# Designing a minibinder against kinesin light chain

The target is kinesin light chain from Rotaria sordida, possibly a single domain of it.

Target sequence: MGEYSKALSSLERSLEIRKIALPPNHSSLALSYNNIGSVYYNMGEYSKALLSYERTLEIQKLALTPNHPDLATSYNNIGVVYDNMSEYSKALSSYERSLEIRKIALSRNHPDFAQSYNNIGLAYYNMGEYSKALLSYERSLEIRKIALSPNHPDLATSYNNIGAVYDKMSK

Starting binder sequence: SERRERREERREIRRLMERGDPSSSEEIFRMLLELIAESDDGGDDDDDDEELDELMRQFNNFQSNYLAMERRERRR

Predicted structure:
């Protein structure tokens, strides 16, 4: 608790300085809101995290090209917050927006594709859509097999997620 | 010194993220919180702020790969 309060105080002071010194759509303001959102997320303050990440996204839409990878990261962060709030349909929509940007901005075997499919799979898993979850997790695994070393822990995560789906489908 | 300690902490954070172990996530975040709080008190370098912003971005990406499944298990 005290660690969070100190970090938030420092980040909010930095934000206020940047607001005075910079134009309202400067990308450094987006970085400040992103950092504040991350702290609120880790505190479990999901509504506050969501507000901060949405401000990040608003600034990035004005400051960045329409398919910039940072926009995909912000949509992913919003999706993760919605998932933790059990708003699985909204999480899925956010993850799909992130994926659409990554399809345009990144190479097809980029590890961030695997992250997108993993998170889409999780949203489907939490909604009880196990067949769709499985397809998404398998897509994530395919990308990770190509992009990562054979012993990378993300591969273990993929196999565990697929196993969890099979357990649900069998019972 | 404080500056050496902060540099060593940044190195350790990167090493822990590079290992890809999701159980390190809370430790990494606590280390990041400390660096954020200390940059305000002793920080006078724009380079430190930029590097800290980059570490936070990297941590967001690292954390998002694992948290949803881990949190479901904890709730059970």
């Amino acid at each position: 608790m005290g660690e969070y309060s100190k970090a938030l105080s420092s980040l909010e002071r930095s934000l206020e300085i940047r607001k005075i010194a910079l134009p309202p759509n400067h990308s450094s303001l987006a970085l400040s809101y992103n950092n504040i959102g991350s702290v609120y997320y880790n505190m479990g303050e999901y509504s506050k995290a969501l507000l901060s990440y949405e401000r990040t996204l608003e600034i990035q839409k004005l400051a960045l090209t329409p398919n910039h990878p940072d926009l995909a990261t912000s949509y992913n962060n919003i999706g993760v917050v919605y998932d933790n709030m059990s708003e699985y349909s909204k999480a899925l929509s956010s993850y799909e927006r992130s994926l659409e940007i990554r399809k345009i901005a990144l190479s097809r075997n980029h590890p961030d594709f695997a992250q997108s499919y993993n998170n889409i799979g999780l949203a489907y898993y939490n909604m009880g859509e196990y067949s769709k979850a499985l397809l998404s997790y398998e897509r994530s695994l395919e990308i990770r097999k190509i992009a990562l070393s054979p012993n990378h822990p993300d591969l273990a995560t993929s196999y565990n997620n697929i196993g969890a789906v099979y357990d649900k489908m069998s019972k | 010194s404080e500056r050496r300690e902060r540099r060593e902490e940044r190195r350790e954070i990167r090493r822990l993220m590079e290992r890809g172990d999701p159980s390190s996530s809370e430790e990494i975040f606590r280390m990041l919180l400390e660096l954020i709080a200390e940059s305000d008190d002793g920080g006078d370098d724009d380079d430190d702020d930029e590097e800290l912003d980059e570490l936070m971005r990297q941590f967001n990406n690292f954390q998002s790969n694992y948290l949803a499944m881990e949190r479901r298990e904890r709730r059970r």

All structures and binding effects described here are computed, and none has been measured.

## Trial 1: R30M/L33F/L67M

On binder helix 2, R30 forms a salt bridge with target E3, and L33 rests against target E3, Y4 and A7. On helix 3, L67 meets target Y41.

These mutations are predicted to weaken binding, so the starting sequence remains the working design. M30 touches E3 without a charge pair, F33 meets A7 and S10, and M67 adds target V80. The binder shifts, and its I36 and D40 lose contacts, suggesting that the bulkier phenylalanine displaces helix 2.

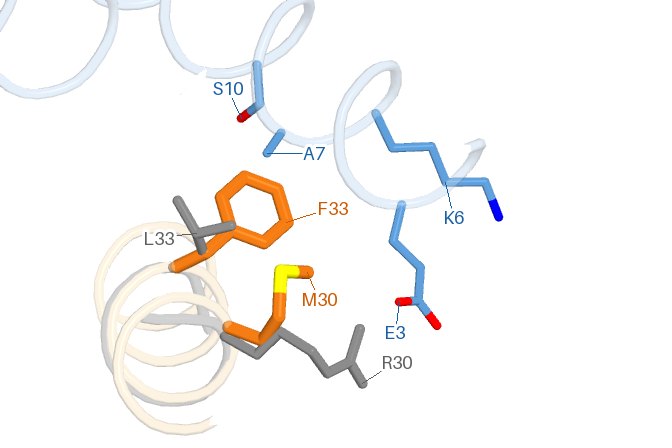
L33F and R30M near target E3, A7 and S10, with old side chains in gray overlaid on the new pose, new ones in orange and target residues in blue. The close-ups each come from a single predicted structure, whose polar contacts are dashed; the text counts only contacts that most of the models share.

## Trial 2: D53G/Y66W/A68L

On helix 3, D53 pairs with target R18, touches L31 and hydrogen-bonds to N35. Binder Y66 contacts target D154 and T157, and A68 meets target L122.

The variant scores below the working design. L68 adds target N161, but W66 finds no lasting partner and G53 only grazes L31. Losing the side chain at 53 probably costs both contact and helix stability.

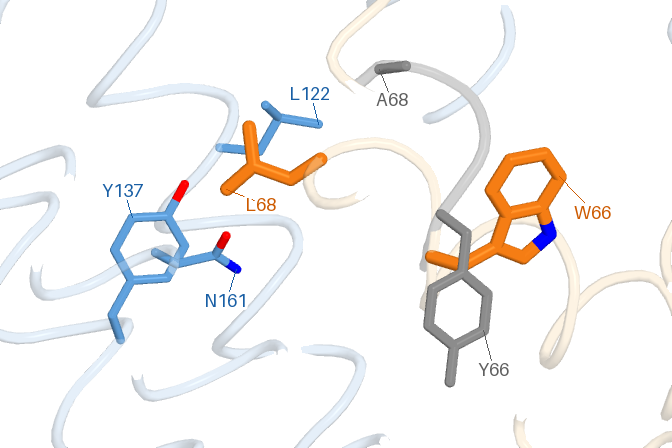
A68L and Y66W near target L122, Y137 and N161.

## Trial 3: R19E/A68S/R76K

R19, on helix 1, grazes target P153. Binder A68 touches target L122, and R76, in the terminal loop, lies near the similarly charged target K168.

Predicted binding is essentially unchanged, and the mutations are not kept. E19 stays peripheral, S68 makes only light contact, and K76 has no stable partner. Binder Y66 loses its hydrogen bond to target D154, which may therefore be dispensable.

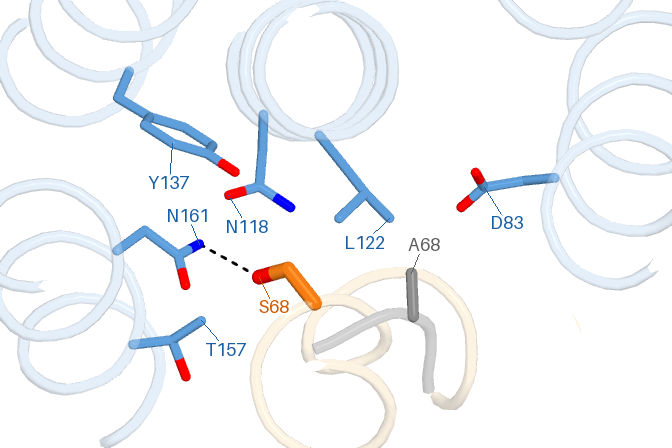
A68S near target L122, T157 and N161.

## Trial 4: F59R/N61Q/R72N

All three sit on helix 3. F59 brushes target N42, while N61 and R72 hydrogen-bond to target Q115 and N126, respectively.

The set is predicted to diminish binding sharply. No reliable placement of the binder emerges, so contacts cannot identify the cause.

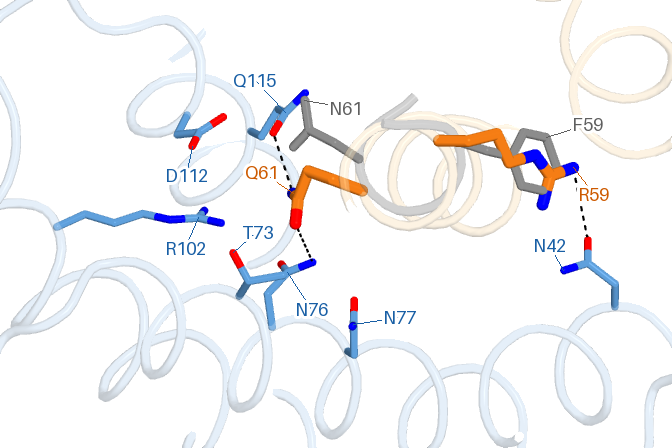
N61Q and F59R near target N42, D112 and Q115.

## Trial 5: F29Y/R30K/F59L

Binder F29 nestles against target Y4, V39 and N42, beside R30 and its salt bridge to target E3. F59 lightly touches target N42.

Although chemically conservative, this variant scores far below the working design. Its docking is uncertain. One possibility is that the snug site around position 29 cannot accommodate a hydroxyl.

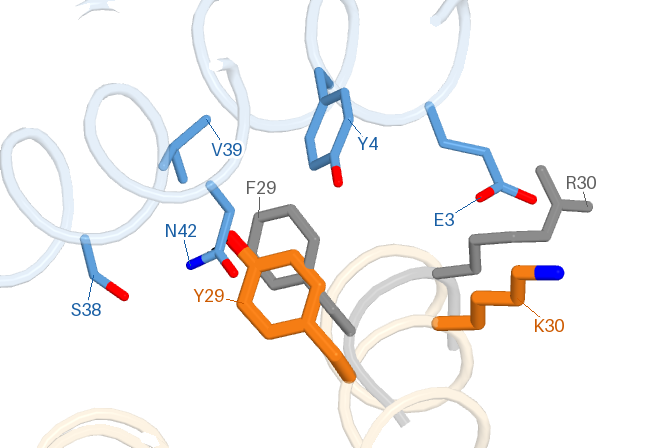
F29Y and R30K near target E3, Y4, V39 and N42.

## Trial 6: D40A/D53F/M56L

D40, on helix 2, touches target S10. On helix 3, D53 engages target R18, L31 and N35, and M56 lies against N35.

Together the mutations are predicted to boost binding, and this becomes the working design. The binder resettles: A40 adds target L11, L56 meets target S38, and F53 spreads across target L31, N34, D70 and T73. Binder D49 takes over the salt bridge to R18. Broader nonpolar coverage probably helps, though no mutation is tested alone.

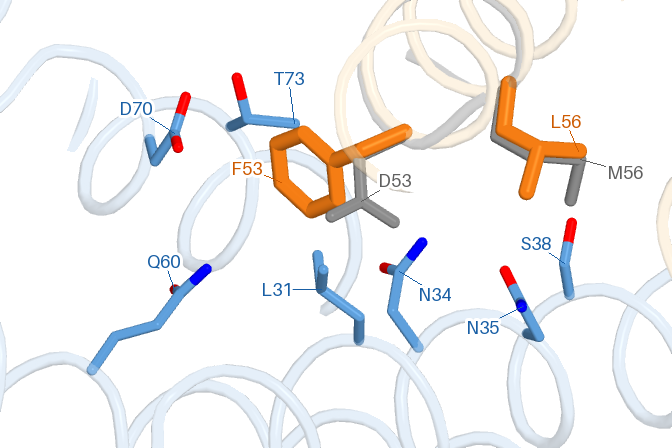
D53F and M56L near target L31, N34, S38, D70 and T73.

## Trial 7: E34R/N65A/R76Q

Binder E34, on helix 2, and R76 have no lasting target partners. N65, on helix 3, hydrogen-bonds to target N118 and D154 and touches T157.

Predicted binding weakens greatly, and the complex cannot be modelled reliably. N65A is the likeliest cause, since alanine cannot supply those side-chain hydrogen bonds.

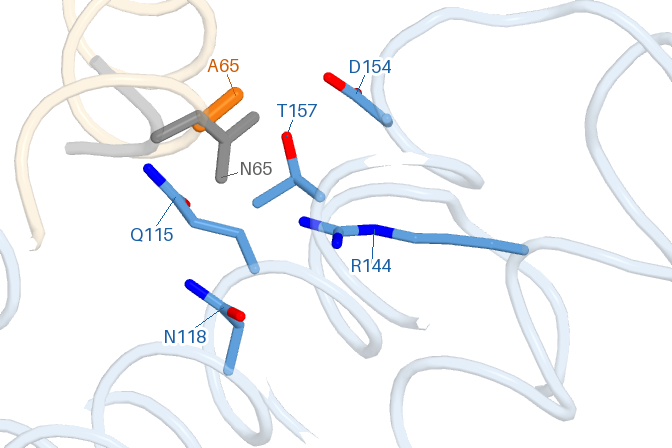
N65A near target N118, D154 and T157.

## Trial 8: D49Y/L56S/R72F

Along helix 3, D49 pairs with target R18 and L56 rests on target S38. R72 hydrogen-bonds to the backbone of target N160 and touches A164.

This combination scores far below the working design. Y49 lies against target R18, S28 and L31, S56 hydrogen-bonds to target N35, and F72 retains A164. These contacts apparently cannot replace the salt bridge and the leucine's nonpolar bulk.

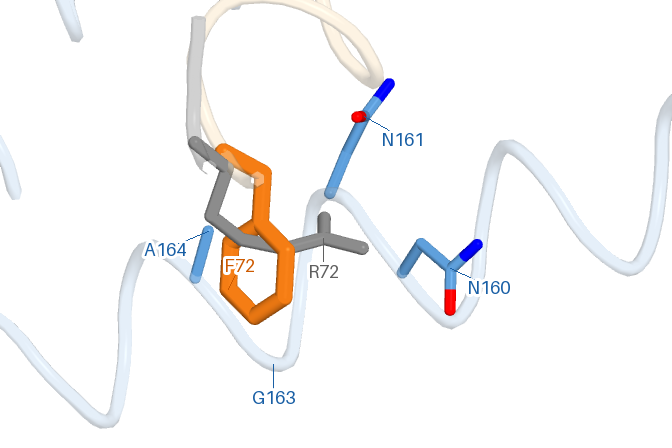
R72F near target N160, N161 and A164.

## Trial 9: E18Y/D41E/D49K/F53M

Binder E18, on helix 1, skims target H152 and P153, and D41, on helix 2, skims target S10. D49 pairs with target R18, while F53 covers the target patch around L31.

The mutations are predicted to weaken binding severely. The binder's position is unresolved, but K49 would face a repelling R18, and flexible methionine may fill the patch less well than a ring.

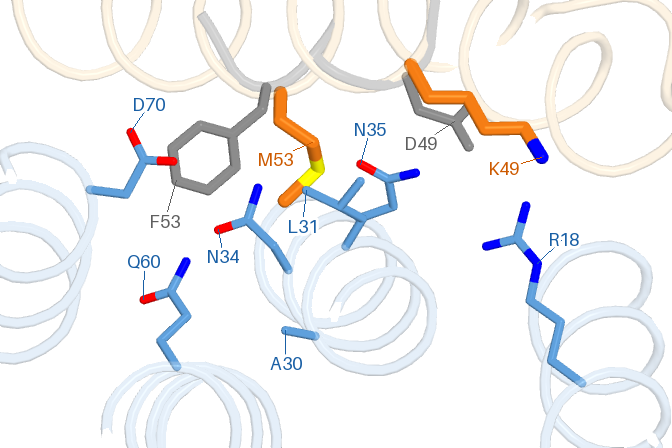
F53M and D49K near target R18, L31, N34 and D70, overlaid on the working design's pose.

## Trial 10: D46E/D49E/F53D/R57A

On helix 3, D46 grazes target S28, D49 pairs with target R18, and F53 covers target L31, N34, D70 and T73. Binder R57 touches T73 and forms a salt bridge with target D112.

The result scores far below the working design. E49 preserves its salt bridge, but E46 and A57 have no lasting contacts, and D53 reaches only target L31 and N35. Losing the ring and the arginine probably explains the drop.

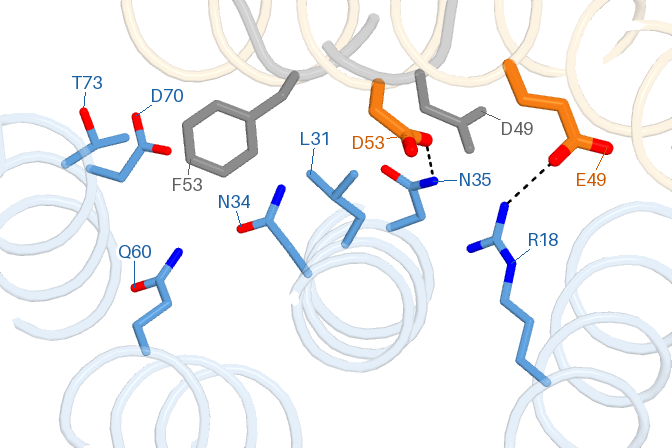
F53D and D49E near target R18, L31 and N35.

## Trial 11: L56R/R57N/R75M

Binder L56 meets target S38, and R57 engages target T73 and D112. R75, in the terminal loop, hydrogen-bonds to target N126 near the positive K168.

A steep loss of binding is predicted, with no dependable docking. R56 plausibly crowds a site suited to leucine, while N57 cannot form the salt bridge.

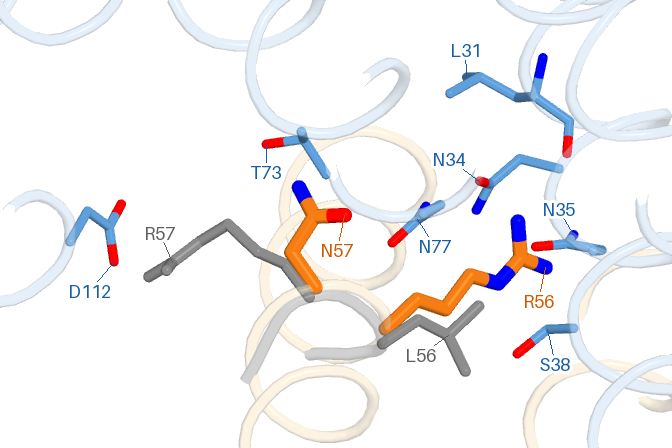
L56R and R57N near target S38, T73 and D112.

## Trial 12: D49E/E50S/F53L

D49 pairs with target R18, its helix 3 neighbor E50 brushes target L31, and F53 spans the target surface from L31 to T73.

The variant scores far below the working design and has no well-defined bound arrangement. Because E49 keeps the salt bridge in trial 10, suspicion falls on F53L: hydrophobicity alone may not replace the broad ring.

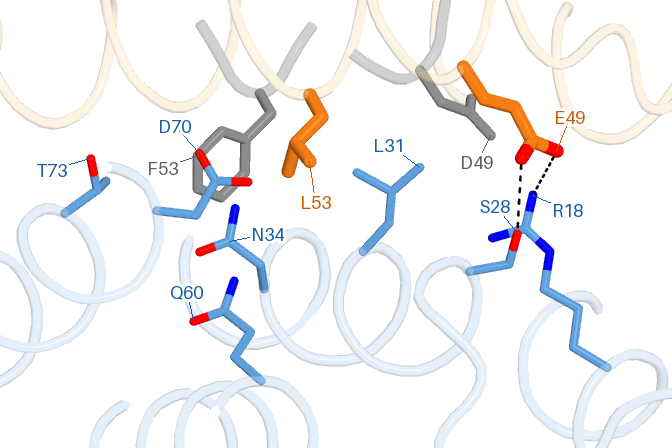
F53L and D49E near target R18, L31, D70 and T73.

## Trial 13: E18M/R19K/E50L/N60D

Binder E18 and R19 graze target P153, and E50 grazes target L31. N60, midway along helix 3, hydrogen-bonds to target N77.

These changes are predicted to diminish binding greatly. Without a trustworthy complex the reason is unclear, though burying a charge at 60 could be costly.

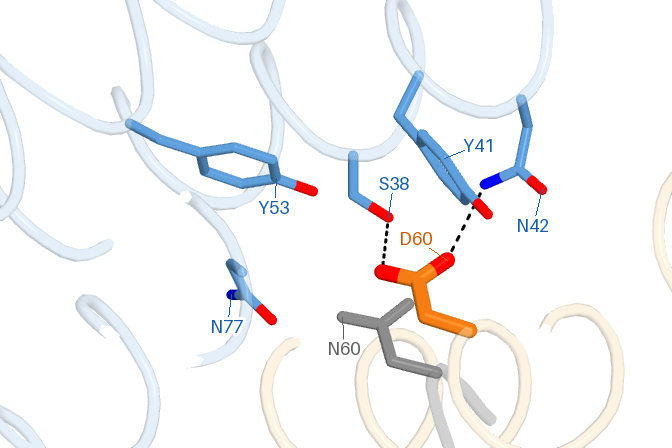
N60D near target S38, Y41 and N77.

## Trial 14: E34R/E54Q/L67A

Neither E34 on helix 2 nor E54 on helix 3 has a lasting target contact. Binder L67 only skims target Y41 and N84.

The variant is predicted to strengthen binding and becomes the working design. Q54 hydrogen-bonds to target D70, while R34 and A67 have no stable partners. Replacing an acid with a neutral donor beside D70 probably helps. E34R is tolerated here, strengthening the case against N65A in trial 7.

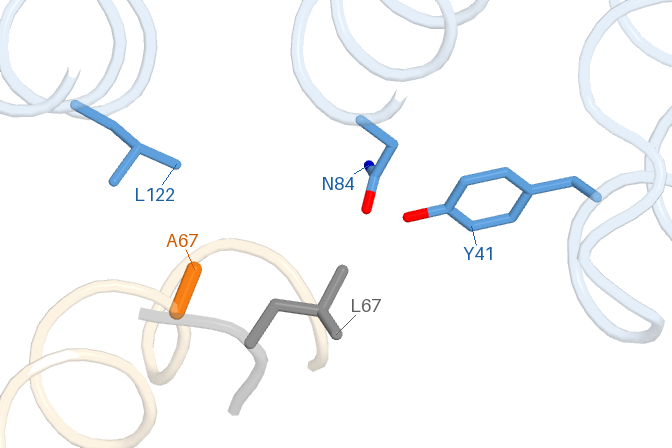
L67A near target Y41, N84 and L122.

## Trial 15: R19A/P22V/Y66N

Binder R19 grazes target P153, and Y66 grazes both P153 and target T157. P22, at the start of helix 2, has no lasting target contact.

This set scores below the working design. A19 still brushes P153, N66 brushes T157, and V22 remains unengaged. Such small contact changes do not explain the decline.

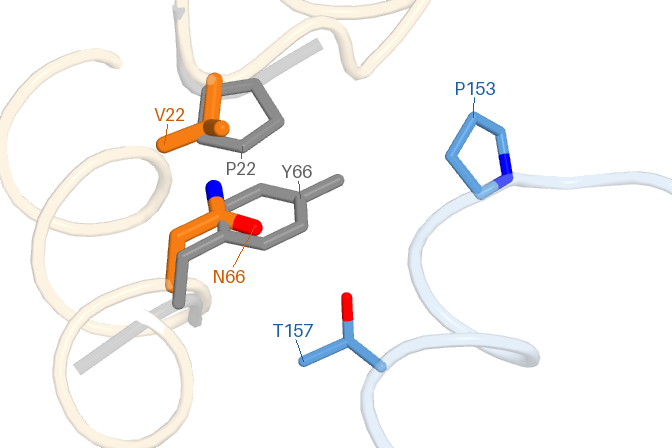
Y66N and P22V, shown with target P153 and T157.

## Trial 16: L56F/R57I/M69Y

On helix 3, L56 meets target S38, R57 engages target T73 and D112, and M69 lightly touches target N160.

Binding is predicted to weaken substantially. F56 keeps S38 and Y69 settles against N160, but I57 retains only T73. Binder Q54 also loses its hydrogen bond to target D70. Giving up these polar interactions probably outweighs any benefit from larger rings.

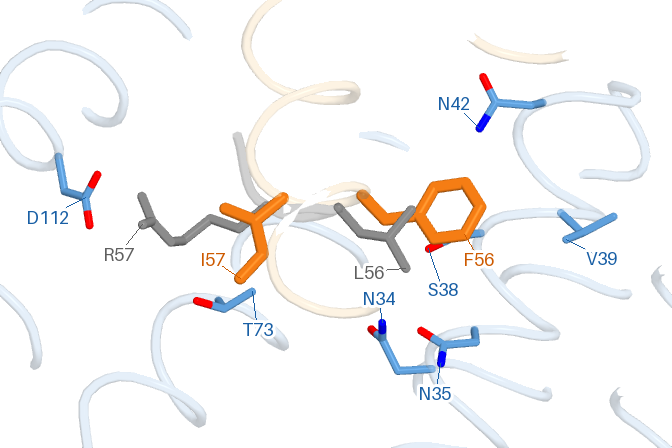
L56F and R57I near target S38, T73 and D112.

## Trial 17: A37V/N60T/R71K/R72L

A37, on helix 2, has no lasting target partner. On helix 3, N60 hydrogen-bonds to target N77, R71 pairs with target D83, and R72 touches target A164.

The variant scores above the working design and replaces it. V37 reaches target A7, T60 meets target V80, and L72 lies against target Y125 and A164. K71 only grazes target D83 and N126. The added nonpolar contacts seem to outweigh the lost polar ones.

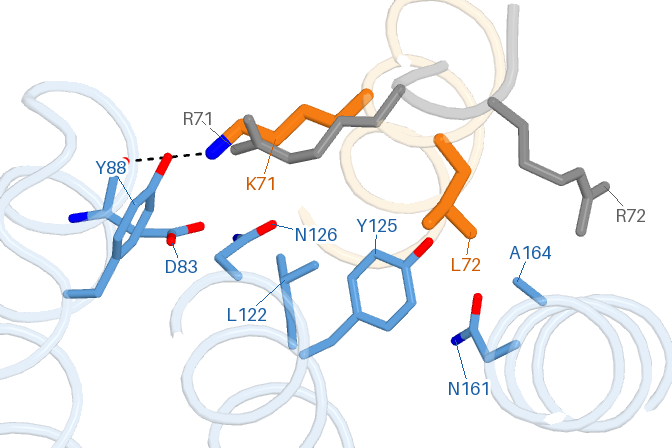
R72L and R71K near target D83, Y125 and A164.

## Trial 18: D44Y/R57E/N65F/M69E

Binder D44 sits in a loop without a lasting target contact. R57 engages target T73 and D112, N65 hydrogen-bonds to target Q115, N118, R144 and D154, and M69 meets target N160.

The mutations are predicted to diminish binding heavily. The binder moves, taking E57 to target L31 and N35. F65 merely rests on Q115, and Y44 stays unengaged. E69 pairs with R144, but this apparently cannot offset losing the N65 network and the D112 salt bridge.

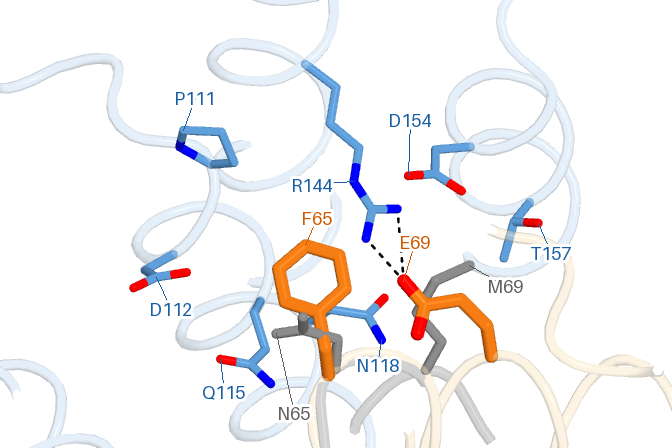
N65F and M69E near target Q115, N118, R144 and D154.

## What the predictions favor

The best design is that of trial 17, which also carries the mutations of trials 6 and 14. It scores far above the start, with a confidently modelled interface.

Final binder sequence: SERRERREERREIRRLMERGDPSSSEEIFRMLLRLIVESADGGDDDDDDEELFQLLRQFTNFQSNYAAMEKLERRR

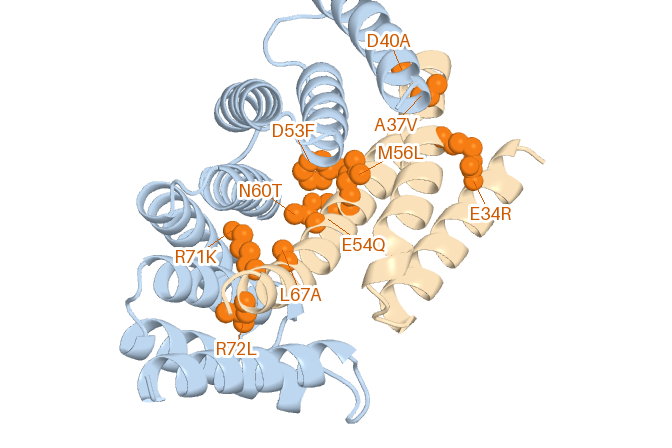
The final complex, with the target pale blue, the binder pale orange and side chains that differ from the start as orange spheres.

Because mutations come in groups, each position's role is an inference. On helix 2, the predictions favor nonpolar F29, L33, I36, V37 and A40 along target Y4, A7, L11 and V39, with R30 pairing with target E3.

On helix 3, they favor phenylalanine at 53 over the target's L31 patch, leucine at 56 against target S38, threonine at 60 beside target V80, and leucine at 72 against target Y125 and A164. Polar side chains need matched partners: Q54 with target D70, R57 with target D112, and N65 within the network around target N118 and D154.

Designs fare poorly when they replace F53, R57 or N65, swap L56 for a polar or aromatic residue, or remove the acid at 49. Added hydrophobicity appears useful where it fits the target's surface and leaves the central polar interactions intact.